Target, a HicB family protein from Schleiferilactobacillus harbinensis: MSDKFIAYPAIFHPTHDARDLYLVKFPDLLHTFTEGYGLADAYLMASDVLAEMNYNQKDLPEPSNPKTFKLENEDFTAVVSANLSAKKRQLRRHVRKNVTIPADLATWAEDADINLSAALAEALAAKHKKMKS

Starting nanobody (VHH): EVKLVESGGGLVQPGGSLRLSCAASGRIGRISYLGWYRQTPGKQRDLVAGILGKSFTDYGDSVKGRFTISRDNTKNTVYLQMNSLKPEDTAVYYCAAHLSRGGRTVNLEYWGQGTQVTVSS

The site on the target comprised a set of strands (I11, H13, L23 to K25, F33 to Y37), helical residues (D41, M45, D48, V49, E52, M53) and the loop residues R19, H31 and D75. Numbering ran sequentially along each chain, without an antibody scheme. All structures and effects on binding were computational predictions, and none was measured. Each design was made from, and compared with, the best one so far, termed the template. The first template, the starting nanobody, could not be placed reliably on the target.

The predicted binding call for I28W/R101H/N107D was no change. An added aromatic ring in CDR1 and a more negative CDR3 left the nanobody's placement as uncertain as before, so there were no dependable contacts to interpret.

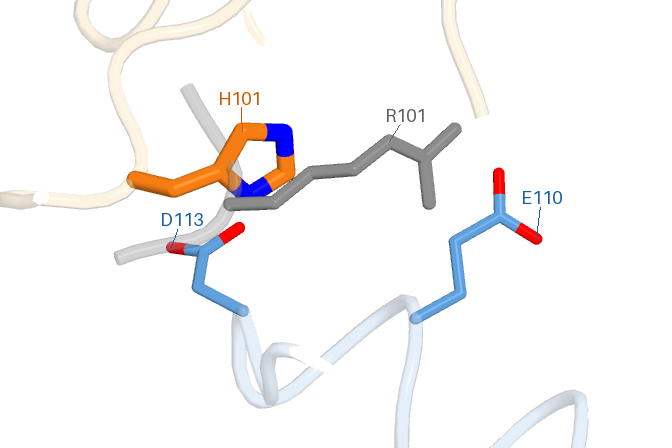
R101H with target E110 and D113, showing the old side chain in gray, the new one in orange and target residues in blue. Here and below, any dashes link polar atoms that lie close in one sampled model; the text counts only contacts that most of the models share.

The S100T/G102A variant was predicted to bind about as well as the template. Both CDR3 side chains grew by a methyl group, with T100 grazing target F33, T34 and E35, and A102 just reaching target Y37. These contacts were presumably too slight to matter, and the starting sequence was retained.

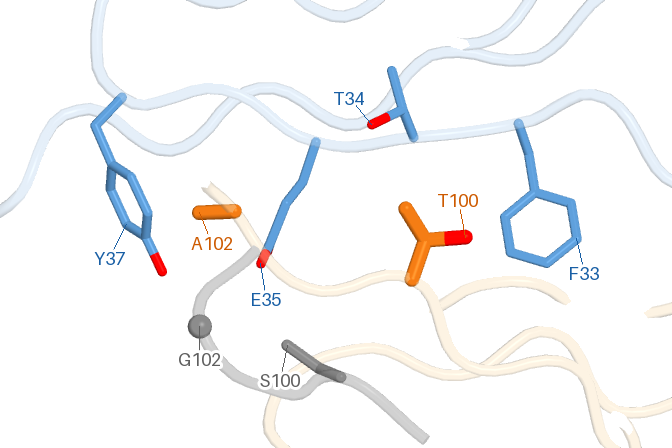
S100T/G102A with target F33, T34, E35 and Y37, the old binder superposed on the new pose.

For G102L/N107H, the upshot was better predicted binding. The nanobody now took a defined pose, in which CDR3 L102 lay against target E35 and Y37, and H107 against target M53. The leucine may have supplied nonpolar surface that glycine lacked, although neither mutation was tested alone. This design became the template.

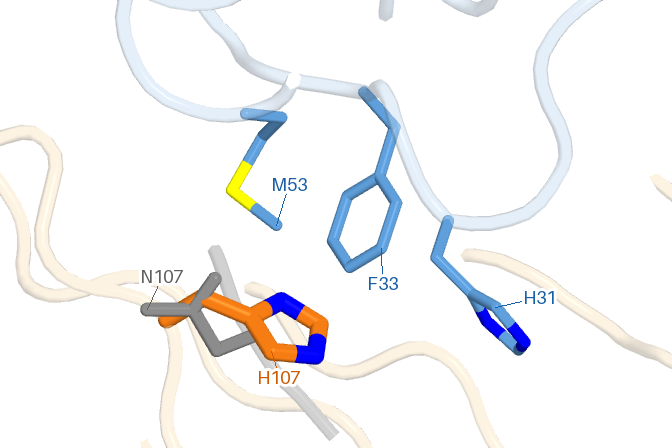
N107H with target H31, F33 and M53.

For F56R, the model expected binding to fall sharply. In the template, the ring of CDR2 F56 rested on target I11, H13, L23 and K25; with arginine, no reliable pose remained. A positive charge was probably ill suited to a largely nonpolar patch that also held a lysine. F56 was kept.

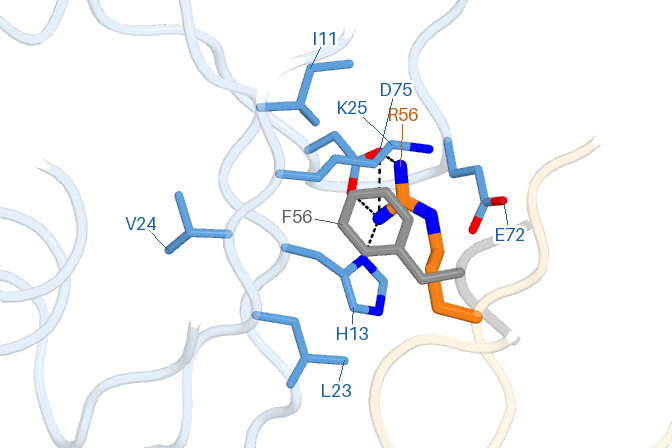
F56R with target I11, H13, L23, V24 and K25.

The computed call for F56M/H98S was a loss of binding. The design removed both the CDR2 ring on target I11, H13, L23 and K25 and the CDR3 histidine that hydrogen-bonded to target H31 and packed against it and F33. The pose became uncertain. Flexible methionine and small serine may have been poor substitutes for flat rings, but their effects could not be separated.

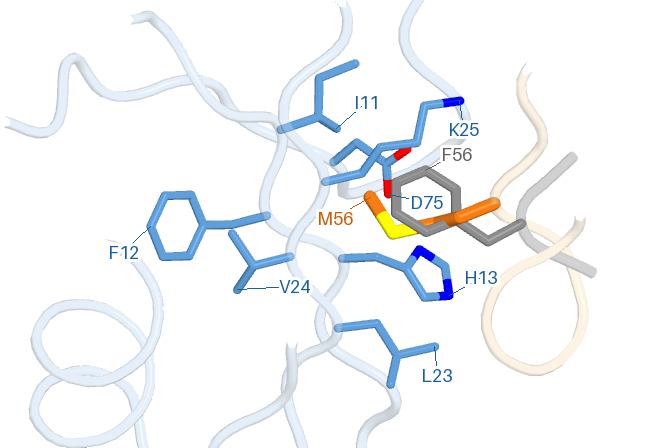
F56M with target I11, H13, L23 and K25.

The I31R/T105N variant probably bound about equally, according to the model. CDR1 I31 had contacted target F33, T34 and E35, whereas R31 lay along target L21, L23 and E35 and formed a salt bridge with the last. CDR3 T105 had only brushed target E52; N105 packed against target V49 and E52 and hydrogen-bonded to T34, D48 and the M45 backbone. The shifted pose also gained a hydrogen bond from binder H107 to the target F33 backbone, but lost one from the binder T57 backbone to target K25. The new polar contacts may merely have repaid that loss and the cost of shedding water. The template was unchanged.

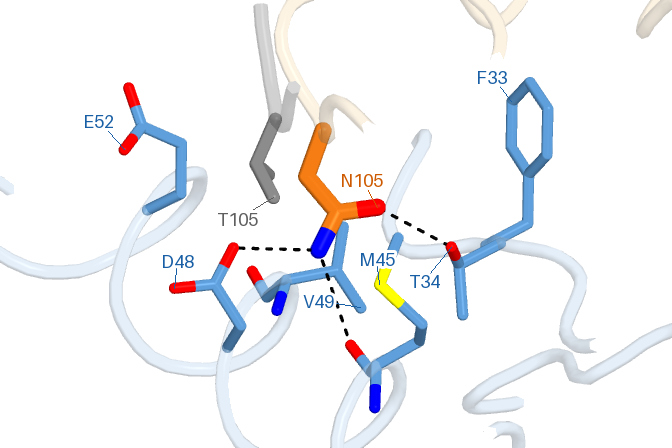
T105N with target T34, M45, D48, V49 and E52.

With I31T/S55D/H107N, the result was stronger predicted binding. CDR2 S55 had scarcely reached target H13 and E72, while D55 formed a hydrogen bond to H13. Binder T31 kept only target E35 among the isoleucine's partners, and the restored N107 contacted target M53 as the histidine had. The pose moved, separating binder Y37 from target H31 and binder L47 from target L30. The aspartate's hydrogen bond was a plausible contributor, though it was not isolated. All three mutations were carried forward.

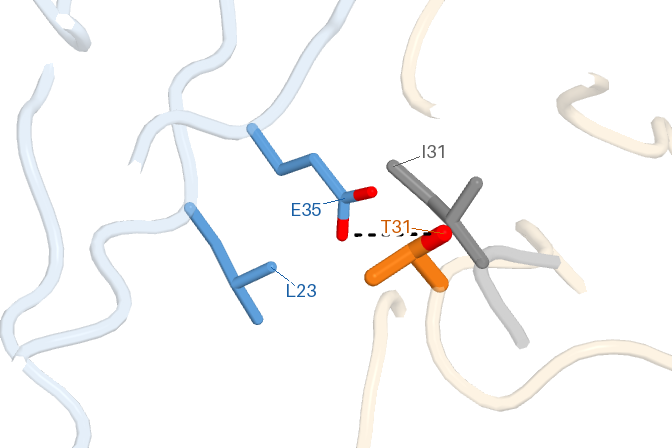
I31T with target L23 and E35, the old binder superposed on the new pose.

For L52K, binding was expected to drop steeply. CDR2 L52 had sat against target L23 and F33, and the lysine variant had no dependable placement. Burying a charged amine against two hydrophobic side chains was the likely penalty.

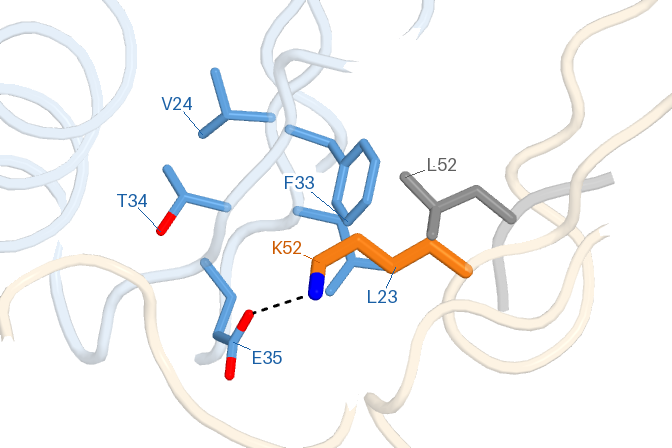
L52K with target L23, V24, F33, T34 and E35.

The predicted call for L52T was a large loss. The leucine's packing against target L23 and F33 again gave way to an uncertain pose. Because threonine is neutral, charge could not be the only difficulty at this position; its shorter reach or its hydroxyl may have been responsible. L52 stayed in the template.

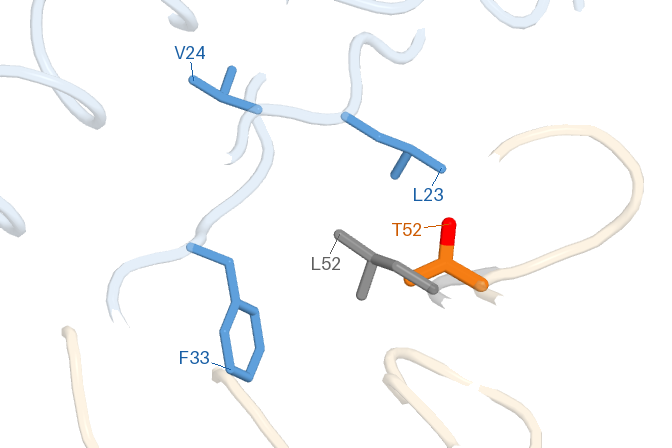
L52T with target L23, V24 and F33.

The S100L variant was predicted to bind far better. CDR3 S100 had contacted only target F33, whereas L100 extended across F33, T34 and E35. As the pose adjusted, binder T31 reached target F33, binder Y33 met target H31, and framework Y37 regained its hydrogen bond to that histidine, while binder F56 lost touch with target V24. This single mutation accounted for the gain, probably because a larger aliphatic side chain covered the strand and seated the neighboring residues better. The design became the template.

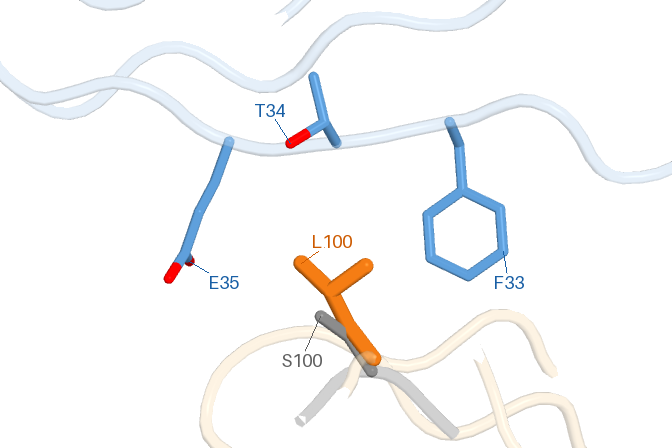
S100L with target F33, T34 and E35.

For R30K/F56W/D58N, the model expected a large fall in binding. CDR1 R30, although close to the like charge of target R19, had made a salt bridge to target E35 and a hydrogen bond to target Y37; K30 held no stable contact. CDR2 N58 lost the aspartate's salt bridge to target K25 and only skimmed K25 and L30. W56 kept the phenylalanine's partners and added target V24, but the altered pose broke contacts of binder Y33 and Y37 with target H31, and the hydrogen bond of binder D55 to target H13. The lost ion pairs, the bulkier ring or both could have been responsible.

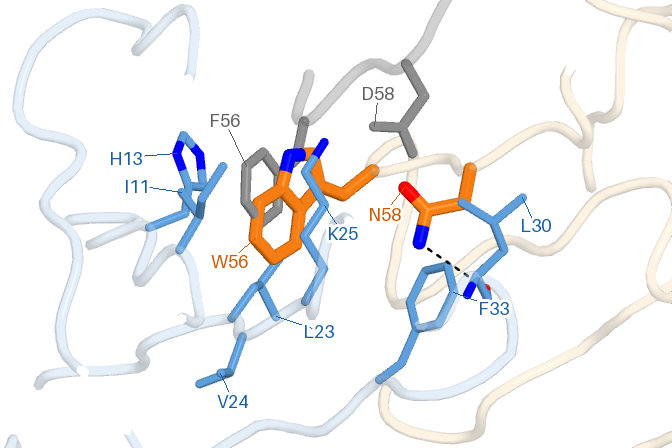
F56W/D58N with target I11, H13, L23, V24, K25 and L30.

The computed call for D58S/L100Y/N107M was a heavy loss of binding. Binder S58 gave up the salt bridge to target K25, and Y100 touched only target F33, where leucine had also covered T34 and E35. In this template, binder N107 hydrogen-bonded to the target H31 backbone and lay against F33, but M107 found no lasting partner in the shifted pose. All three positions lost interactions, so none could be singled out.

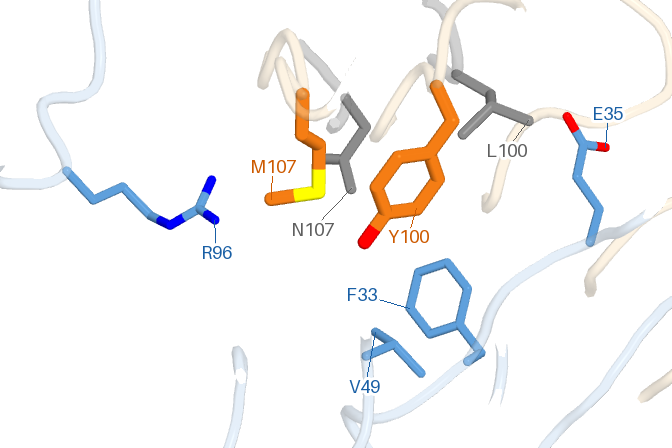
L100Y/N107M with target F33, E35, V49 and R96, the old binder superposed on the new pose.

The R30H/G53N variant bound far worse in the prediction, and its pose was unresolved. Histidine, shorter and mostly neutral, was unlikely to reproduce the bonds of binder R30 to target E35 and Y37. CDR2 G53 had lightly touched target L23, and a side chain there may have crowded the interface or strained the loop. Neither mutation was adopted.

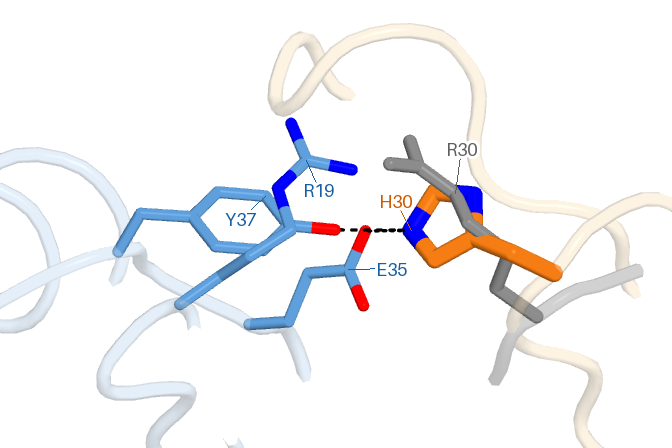
R30H with target R19, E35 and Y37.

For L52V, the upshot was much weaker predicted binding. Valine preserved the nonpolar character of the residue facing target L23 and F33, yet the nanobody could no longer be placed with confidence. Taken with the lysine and threonine variants, this suggested that the position needed leucine's length and shape as well as its hydrophobicity.

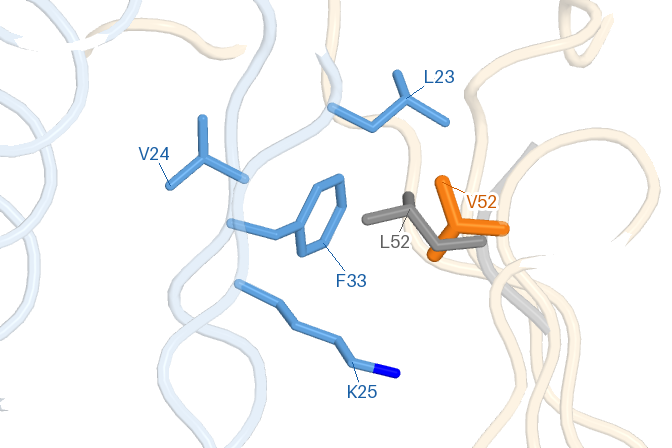
L52V with target L23, V24, K25 and F33, the variant superposed on the template's pose.

For T31I/H98D, the model expected binding to fall substantially. Binder T31 had packed against target L23, F33 and E35 and hydrogen-bonded to E35, whereas I31 made no persistent contact. Binder D98 retained a hydrogen bond to target H31 and contact with F33, but lost the histidine's packing against H31. The pose also shifted, and binder R104 lost its hold on target T34 and E35. Since isoleucine had been tolerated at position 31 in an earlier template, the aspartate was a reasonable suspect, but this remained unproven.

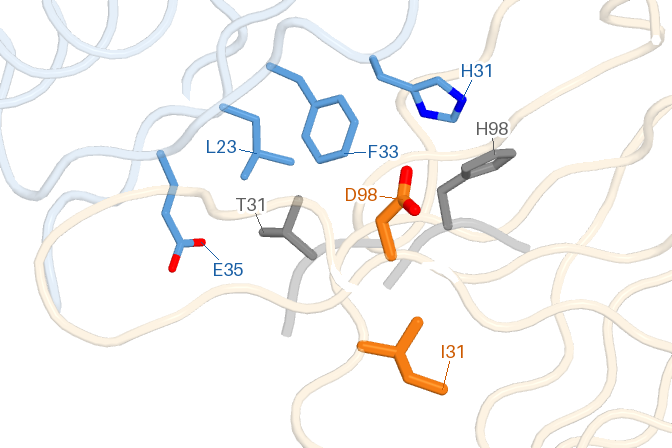
T31I/H98D with target L23, H31, F33 and E35.

The predicted call for L52V/R104M was a large loss. No reliable pose remained. Besides shortening the leucine that met target L23 and F33, the design replaced CDR3 R104, which had formed a salt bridge with target D41, packed against E35 and M45, and made hydrogen bonds involving backbone atoms with T34 and E35. Methionine could not supply that charge, but L52V alone had already been very damaging, so the cost of R104M was unknown.

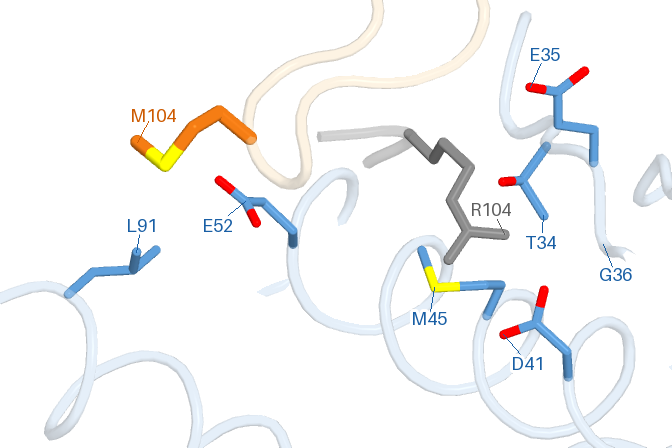
R104M with target T34, E35, D41 and M45, the variant superposed on the template's pose.

The best design overall was the template obtained with S100L, which differed from the start by I31T/S55D/S100L/G102L. It had a confidently modelled interface and far better predicted binding than the starting nanobody.

Its sequence was: EVKLVESGGGLVQPGGSLRLSCAASGRIGRTSYLGWYRQTPGKQRDLVAGILGKDFTDYGDSVKGRFTISRDNTKNTVYLQMNSLKPEDTAVYYCAAHLLRLGRTVNLEYWGQGTQVTVSS

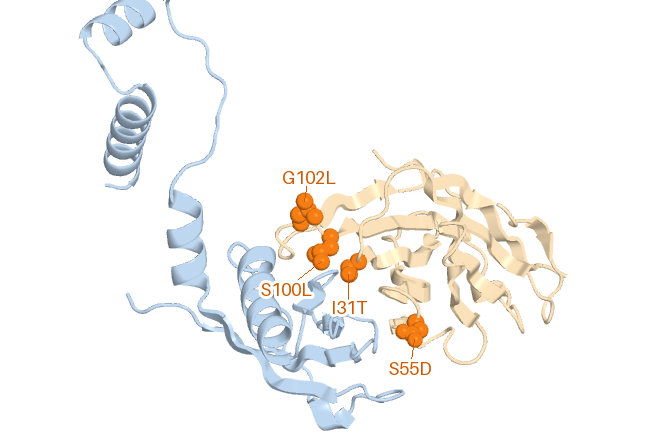
The final complex, with the target in pale blue, the binder in pale orange and the side chains that differ from the start as orange spheres.

Overall, the predictions favored a binder that covered the target's strands with well-fitted nonpolar side chains. Single mutations gave the clearest evidence, supporting leucine at binder position 52 against target L23 and F33, phenylalanine at 56 against target I11, H13, L23 and K25, and leucine at 100 across target F33 to E35. Binder L102 arrived with a predicted gain but was not among the final contacts, leaving its role unclear.

Around this core, the predictions favored complementary polar groups, although these were varied only in combination. Binder R30, D58 and R104 paired with the opposite charges of target E35, K25 and D41, respectively. Binder T31 hydrogen-bonded to target E35 and binder D55 to target H13, while binder Y33, Y37, H98 and N107 surrounded target H31. The predictions disfavored positive charge at binder positions 52 and 56, shorter β-branched residues at 52, and designs that replaced R30, D58 or H98. Additional hydrogen bonds did not by themselves ensure better predicted binding.